Student: The target is a bacterial response regulator transcription factor, possibly a single domain of it: MVTLRAAGEQSERQQGGNQALIEPLSERELEVLQLVAAGLSNREISERLFLALSTVKGHNRNIYDKLQVQRRTEAIARARELGIL

The starting antibody Fv, numbered sequentially along each chain, is: VH: EVQLQESGPSLVKPSQTLSLTCSVTGDSITGRSWSWIRKFPGNKLEYMGYIDFRGDPFYHPSLKSRISITRDTSKNQYYLQLNSVTTEDTATYYCASGIDMVWGAGTTVTVSS VL: DIVLTQSPATLSVTPGDSVSLSCRASQSVDEELHWYQQKSHESPRLLIKYADDLASGIPSRFSGSGSGTDFTLSINSVETEDFGMYFCQQNYTDPSTFGGGTKLEIK

Computed backbone of the complex, before any changes:
Amino acid sequence: MVTLRAAGEQSERQQGGNQALIEPLSERELEVLQLVAAGLSNREISERLFLALSTVKGHNRNIYDKLQVQRRTEAIARARELGIL
Amino acid sequence: EVQLQESGPSLVKPSQTLSLTCSVTGDSITGRSWSWIRKFPGNKLEYMGYIDFRGDPFYHPSLKSRISITRDTSKNQYYLQLNSVTTEDTATYYCASGIDMVWGAGTTVTVSS
Amino acid sequence: DIVLTQSPATLSVTPGDSVSLSCRASQSVDEELHWYQQKSHESPRLLIKYADDLASGIPSRFSGSGSGTDFTLSINSVETEDFGMYFCQQNYTDPSTFGGGTKLEIK
Repeated sequence: MVTLRAAGEQSERQQGGNQALIEPLSERELEVLQLVAAGLSNREISERLFLALSTVKGHNRNIYDKLQVQRRTEAIARARELGIL
Repeated sequence: EVQLQESGPSLVKPSQTLSLTCSVTGDSITGRSWSWIRKFPGNKLEYMGYIDFRGDPFYHPSLKSRISITRDTSKNQYYLQLNSVTTEDTATYYCASGIDMVWGAGTTVTVSS
Repeated sequence: DIVLTQSPATLSVTPGDSVSLSCRASQSVDEELHWYQQKSHESPRLLIKYADDLASGIPSRFSGSGSGTDFTLSINSVETEDFGMYFCQQNYTDPSTFGGGTKLEIK
């Protein structure tokens, strides 16, 4: 049975999913992950967030490590399964 | 520390099914992705496919009609099945983790009459 | 499939030389390009992940650079233990693919 949740409960579940990781994603890493899921390249993300390209790459590496994946499609899928996205 | 070990036959006849096992120690197989990669004579590498953290497989398109990758979480193992082999499937087969991109030792499989 | 073209196919050098190995992708792979070393009778070993991130335990004489389609693995002052095969791999788009390899051999 699928349970429909209120917006506030959905936000708390998303926080709960992130906090269930051994190392939770930071606020910036969550922001980068959202843009990765939207299909932006690292250059596009760096321009959108006003970050150096090397900083975006560092966030991606940390995101992949924390989600225990090695490719972007797995990162998106795992984050959605955990309710982070 | 994650360790991977391939096991299975070293010789398979043409048209038979190649079945390999990867035994994983040092970490749980669940929640992570695991790959099969082979190296042909002549040092060419082919990424055959993986089984993702959910247990869903992905296969190289050229192999899709005859490959199967599965796992058994209770045994901490995952498997390669390659149907209808030919001599062109002679290769060294590796299992590999998505964790630290670690490879097993490899097992050489010869397909010959 | 994304084709990775490695050049040169063979590189003959004397220990102490500095070298660069090329990997070119047929389309952008962003920074999802990894480098492996494989010595005779061994399994591949990760050297560089995500184009320029040195893997744990790998000597600092190894470095990587590049983004998009053009990538370079550099070895500063080659040591005798460095001879073997070097492969690039992309994980940006399924199916993941490997380059054809560069053999680094003693002159």

Tutor: All structures and binding effects here are computed estimates, and none has been tested by experiment.

Student: What happens on changing heavy-chain serine 33 to aspartate and aspartate 52 to proline?

Tutor: The pair is predicted to be harmful, so the starting design remains the reference. Ser33 in CDR-H1 hydrogen-bonds to target Glu74, which Asp52 in CDR-H2 only grazes. Afterward, no reliable binding pose emerges. Aspartate might repel Glu74, or proline might distort its loop.

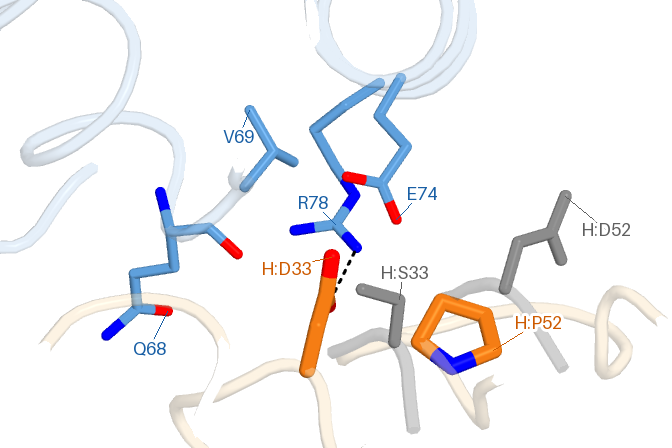
Heavy-chain serine 33 to aspartate and aspartate 52 to proline near target Glu74 and Arg78, with old side chains gray, new ones orange and target residues blue. Throughout, dashed lines are the polar contacts of just the one model drawn; the text counts only contacts that most of the models share.

Student: How about light-chain serine 96 to aspartate?

Tutor: That is predicted to be helpful and becomes the reference. Ser96 in CDR-L3 has no lasting target contact, whereas Asp96 forms a salt bridge with target Arg71. Light-chain Asn91 and Tyr92 also gain hydrogen bonds to target Gln70 and Arg72. Pairing the charges plausibly steadies the whole loop.

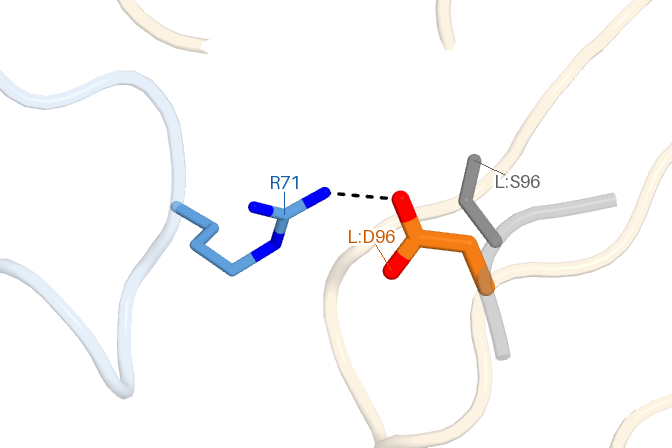
Light-chain serine 96 to aspartate beside target Arg71.

Student: And heavy-chain phenylalanine 53 to serine with isoleucine 99 to arginine?

Tutor: Together they are predicted to be helpful, and both carry forward. In CDR-H2, Phe53 rests against target Arg78 and Glu81, while Ser53 only brushes Gln68 and Arg78. In CDR-H3, Ile99's packing on target Gln68 gives way to a backbone-mediated hydrogen bond between Arg99 and target Gln70. Polar residues may suit this polar surface, but neither change can be credited separately.

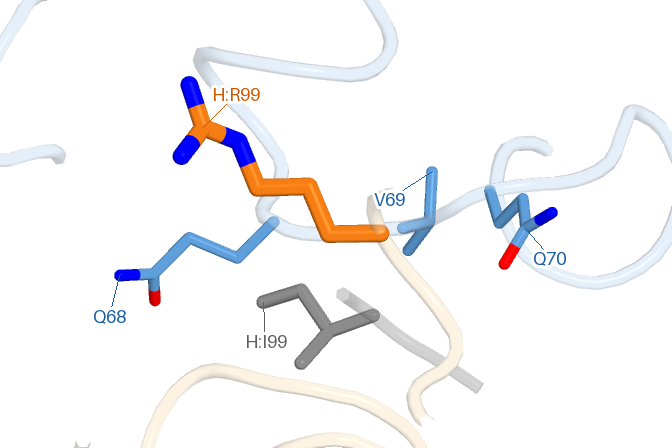
Heavy-chain isoleucine 99 to arginine near target Gln68, Val69 and Gln70.

Student: What does light-chain glutamate 31 to aspartate do?

Tutor: It is predicted to be very harmful and is dropped. Both side chains at this CDR-L1 position hydrogen-bond to target Asn42 and lie against Lys57, and aspartate even adds a salt bridge to that lysine. Other contacts appear too, but the hydrogen bonds from heavy-chain Arg99 to target Gln70 and light-chain Tyr92 to target Arg72 vanish. The shorter side chain may shift how the antibody sits.

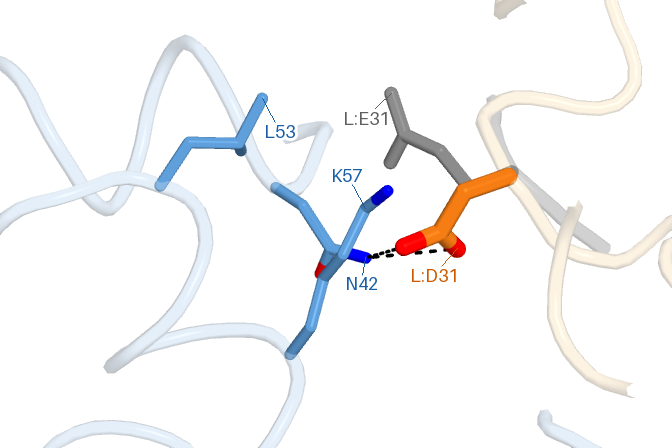
Light-chain glutamate 31 to aspartate near target Asn42, Leu53 and Lys57.

Student: Suppose we combine heavy-chain tyrosine 50 to serine and glycine 98 to threonine with light-chain aspartate 53 to asparagine and tyrosine 92 to glutamate?

Tutor: The set is predicted to be severely harmful, and the reference stands. Heavy-chain Tyr50 normally packs against target Arg71 and Glu74, and Gly98 hydrogen-bonds through its backbone to target Gln70. Light-chain Asp53 pairs with target Arg61, and Tyr92 lies against target Arg72. With all of them altered, the model cannot settle on a pose, and no single culprit can be named.

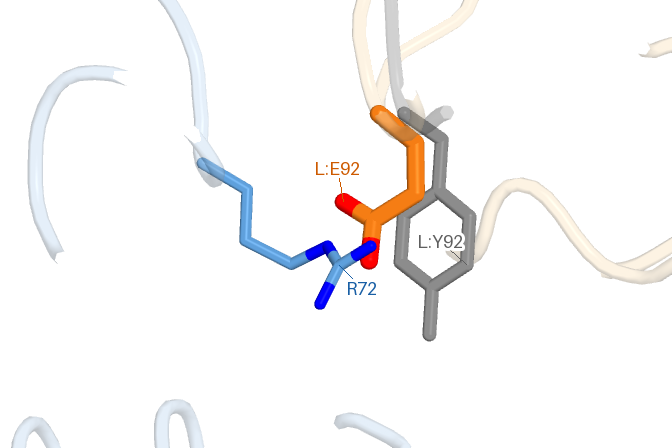
Light-chain tyrosine 92 to glutamate near target Arg72, with the variant overlaid on the reference pose.

Student: What about heavy-chain arginine 32 to glycine plus light-chain threonine 93 to aspartate?

Tutor: This design becomes the reference, as the pair is predicted to be helpful. Thr93 in CDR-L3 hardly reaches target Arg72, but Asp93 makes a salt bridge with it. Heavy-chain position 32 only skims the target either way, although neighboring Ser33 gains hydrogen bonds to target Gln70 as Arg99 loses its own. Charge pairing and extra room in CDR-H1 could both contribute.

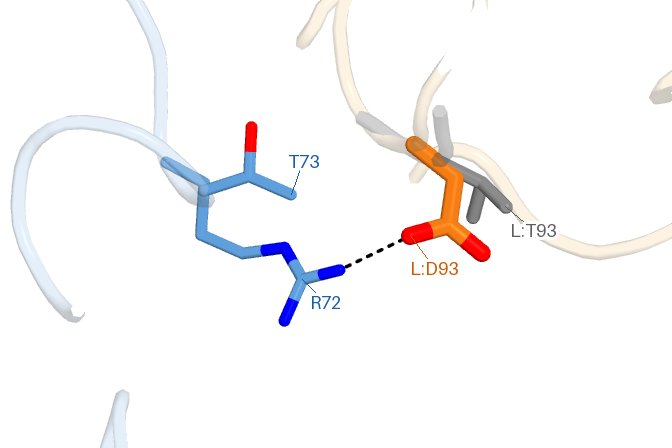
Light-chain threonine 93 to aspartate near target Arg72 and Thr73.

Student: How does light-chain aspartate 94 to methionine fare?

Tutor: It is predicted to be strongly harmful, so aspartate stays. Asp94 in CDR-L3 nestles against target Thr73 and hydrogen-bonds to it. Methionine gives that up for a glancing touch on target Arg71, and heavy-chain Ser33 loses its bond to target Glu74. A short polar side chain seems to fit Thr73 better.

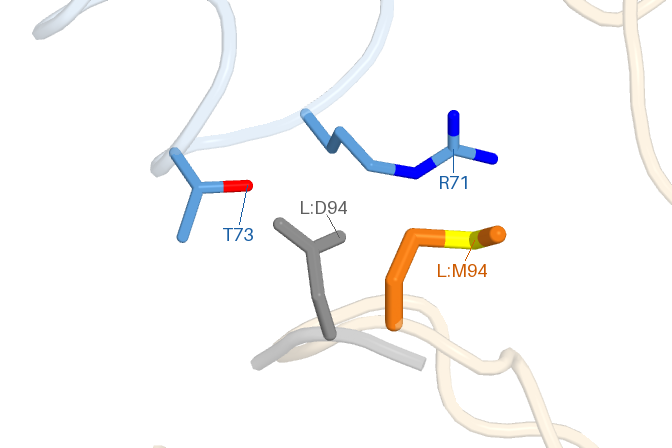
Light-chain aspartate 94 to methionine near target Arg71 and Thr73.

Student: What does light-chain glutamate 31 to aspartate do in the current reference?

Tutor: Here it is predicted to be harmful, though less so than before, and is not kept. Asp31 again retains the bond to target Asn42 and adds a salt bridge to Lys57. This time, light-chain Tyr50 in CDR-L2 loses its contacts with target Lys57 and Arg61. The local gain apparently comes at a neighbor's expense.

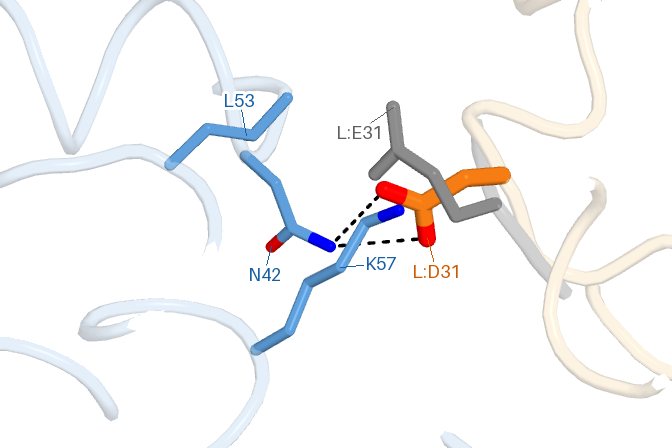
Light-chain glutamate 31 to aspartate beside target Asn42, Leu53 and Lys57.

Student: And heavy-chain serine 33 to lysine with light-chain tyrosine 92 to phenylalanine?

Tutor: They are predicted to be very harmful together, and neither is adopted. Ser33 hydrogen-bonds to target Gln70 and Glu74, while Tyr92 holds target Arg72 through packing and a backbone bond. The variant has no dependable pose. Lysine may be too long for serine's place despite the nearby glutamate, though the missing tyrosine hydroxyl could also matter.

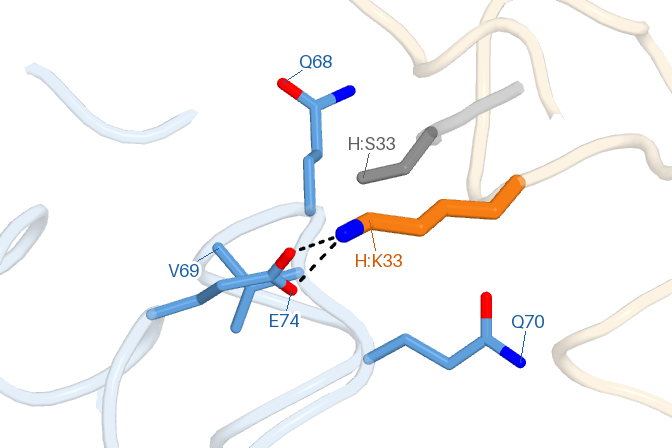
Heavy-chain serine 33 to lysine near target Gln68, Gln70 and Glu74.

Student: What follows from heavy-chain tyrosine 50 to histidine and light-chain aspartate 94 to tyrosine?

Tutor: The combination is predicted to be highly harmful, leaving the reference in place. His50 in CDR-H2 gains hydrogen bonds to target Arg71 and Glu74 but loses tyrosine's packing on Glu74. Tyr94 abandons target Thr73, and heavy-chain Ser33 loses bonds to target Gln70 and Glu74. The new bonds seem unable to offset those losses.

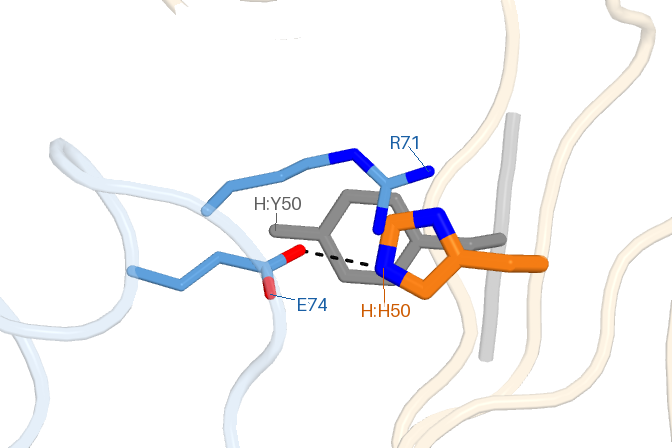
Heavy-chain tyrosine 50 to histidine near target Arg71 and Glu74.

Student: How about heavy-chain glycine 31 to asparagine?

Tutor: It is predicted to be harmless but brings no clear gain, so the reference is unchanged. Gly31 in CDR-H1 has no consistent target contact by now, and asparagine merely grazes target Gln68. This edge position probably has room to spare.

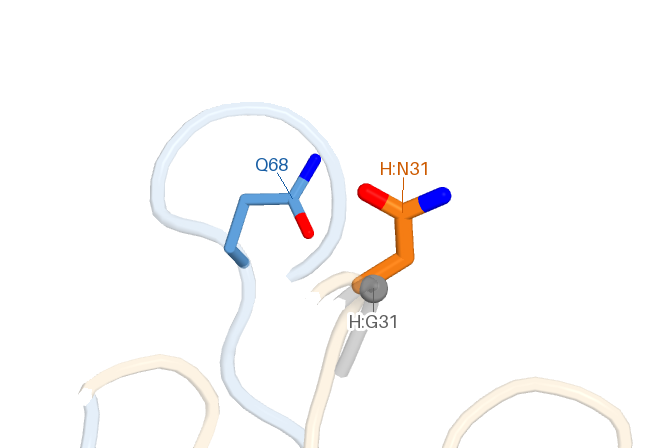
Heavy-chain glycine 31 to asparagine near target Gln68.

Student: What if light-chain tyrosine 92 and aspartate 94 both change to isoleucine?

Tutor: That is predicted to be severely harmful and is set aside. Ile92 still packs against target Arg72 but lacks the backbone bond, and Ile94 leaves target Thr73 for Arg71. Between them, Asp93 loses its salt bridge to Arg72, although light-chain Asp30 picks one up. Hydrophobic contact appears a poor substitute for this loop's polar network.

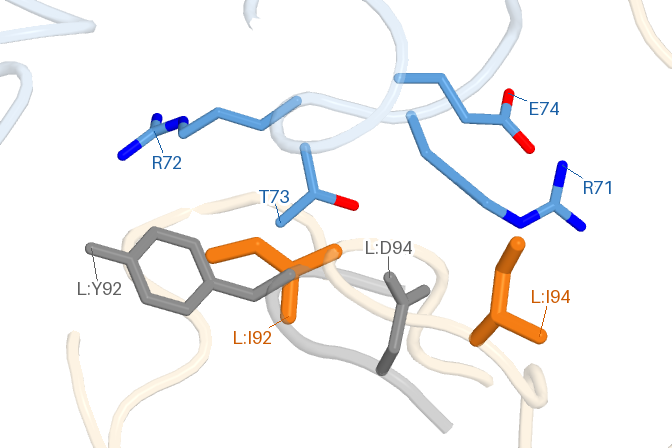
Light-chain tyrosine 92 and aspartate 94 to isoleucine near target Arg71, Arg72 and Thr73.

Student: And heavy-chain proline 57 to threonine?

Tutor: Proline stays, because the change is predicted to be harmful. Neither residue makes steady contact with the target, so contacts do not explain the result. Proline's rigidity may help shape CDR-H2.

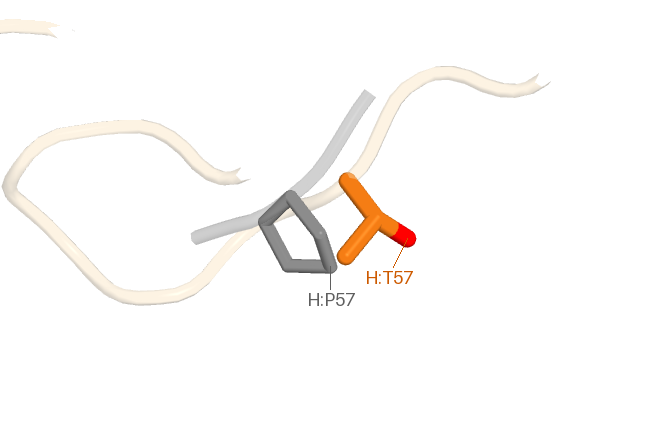
Heavy-chain proline 57 to threonine, with no target residue close enough to draw.

Student: What about heavy-chain tyrosine 50 to isoleucine?

Tutor: Even alone, it is predicted to be very harmful, so it is discarded. Tyrosine lies against target Arg71 and Glu74, which isoleucine scarcely reaches. A broad aromatic ring probably supports these long charged side chains better than a short branched group.

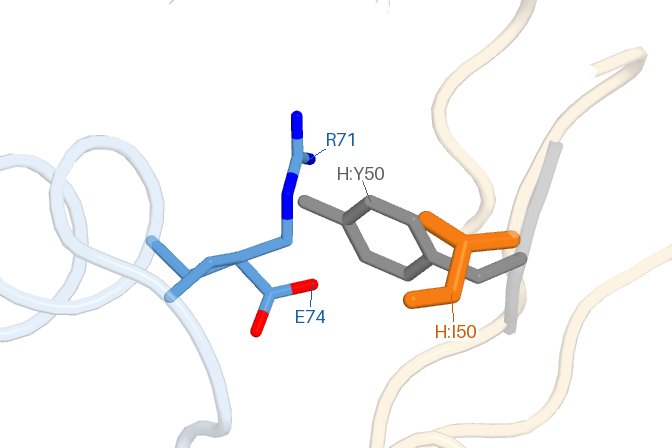
Heavy-chain tyrosine 50 to isoleucine near target Arg71 and Glu74.

Student: How does light-chain glutamate 31 to arginine turn out?

Tutor: The charge reversal is predicted to be strongly harmful, and the reference holds. Glu31 bonds to target Asn42 and rests against Lys57, but with arginine no convincing pose is found. A bulky positive group likely crowds or repels that lysine.

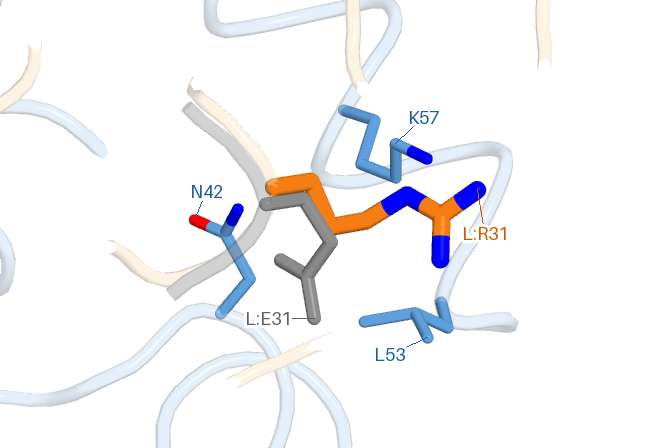
Light-chain glutamate 31 to arginine near target Asn42, Leu53 and Lys57, with the variant overlaid on the reference pose.

Student: Suppose heavy-chain glycine 31 and tryptophan 34 both become asparagine, alongside light-chain glutamate 31 to aspartate and tyrosine 50 to valine?

Tutor: This set is predicted to be helpful and becomes the reference. Light-chain Asp31 keeps glutamate's contacts with target Asn42 and Lys57, while Val50 retains the backbone bond to Lys57 but stops packing on Arg61. Heavy-chain Asn31 brushes target Gln68, and position 34 stays out of contact. Heavy-chain Ser53 gains a bond to target Gln68's backbone, while Ser33 loses a side-chain bond to Gln70. The smaller valine might accommodate Asp31, which is unfavorable alone, but the source of the gain is not isolated.

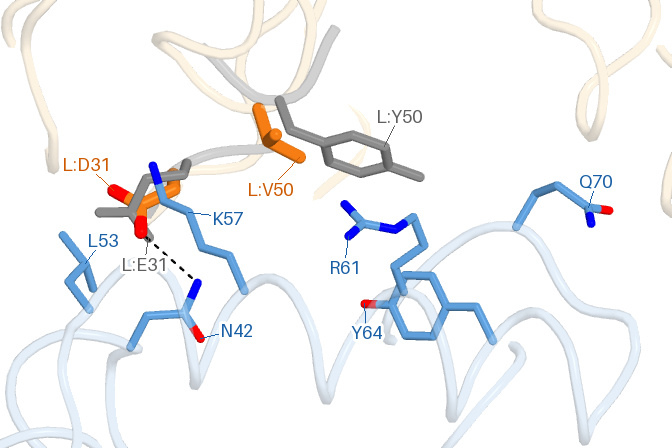
Light-chain glutamate 31 to aspartate and tyrosine 50 to valine near target Asn42, Lys57 and Arg61.

Student: And heavy-chain serine 33 to asparagine with light-chain aspartate 96 to tryptophan?

Tutor: The pair is predicted to be very harmful and is not kept. Ser33 bonds to target Gln70 and Glu74, and Asp96 pairs with target Arg71. After both are enlarged, no trustworthy pose remains. Crowding or the removal of that charge could be responsible.

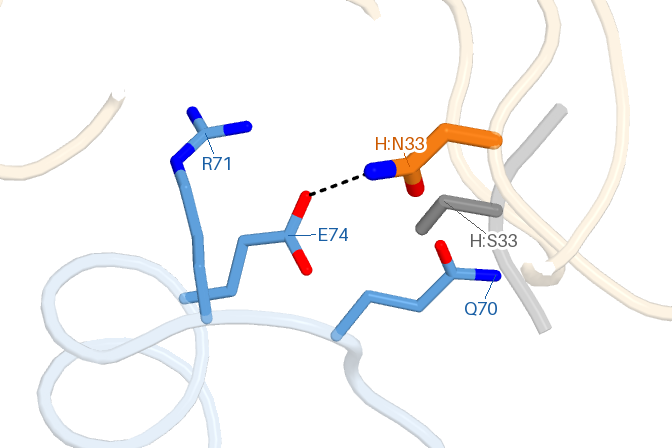
Heavy-chain serine 33 to asparagine near target Gln70, Arg71 and Glu74.

Student: Which design is best overall?

Tutor: The current reference is predicted to be far better than the start, with a confidently modeled interface. It carries heavy-chain Asn31, Gly32, Asn34, Ser53 and Arg99, and light-chain Asp31, Val50, Asp93 and Asp96.

Its sequence is: VH: EVQLQESGPSLVKPSQTLSLTCSVTGDSITNGSNSWIRKFPGNKLEYMGYIDSRGDPFYHPSLKSRISITRDTSKNQYYLQLNSVTTEDTATYYCASGRDMVWGAGTTVTVSS VL: DIVLTQSPATLSVTPGDSVSLSCRASQSVDDELHWYQQKSHESPRLLIKVADDLASGIPSRFSGSGSGTDFTLSINSVETEDFGMYFCQQNYDDPDTFGGGTKLEIK

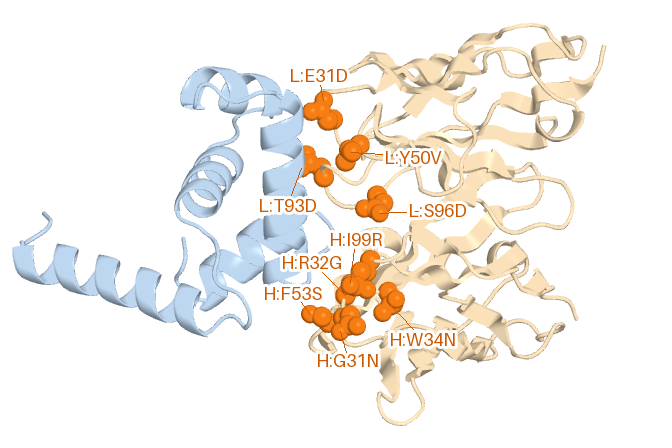
The whole final complex, with the target pale blue, the binder pale orange and side chains that differ from the start as orange spheres.

Student: What does this target want from a binder?

Tutor: The predictions favor a polar grip on target Gln70 through Glu74. On the light chain, that means aspartates at 96 and 93 for target Arg71 and Arg72, Asp94 for Thr73, and Tyr92 against Arg72. On the heavy chain, it means Tyr50's ring against target Arg71 and Glu74, with small, polar Ser33 bonding to Gln70 and Glu74.

To either side, acidic light-chain residues 30, 31, 32 and 52 meet target Asn42, Lys57 and Tyr64, while heavy-chain Asp52 and Arg54 pair with target Arg78 and Glu81.

The predictions disfavor bulky replacements at light-chain 94, arginine at light-chain 31, and losing heavy-chain Tyr50 or Pro57. Replacing heavy-chain Ser33 also looks risky, though it is only changed in combinations. They favor a new salt bridge where the surrounding contacts survive it.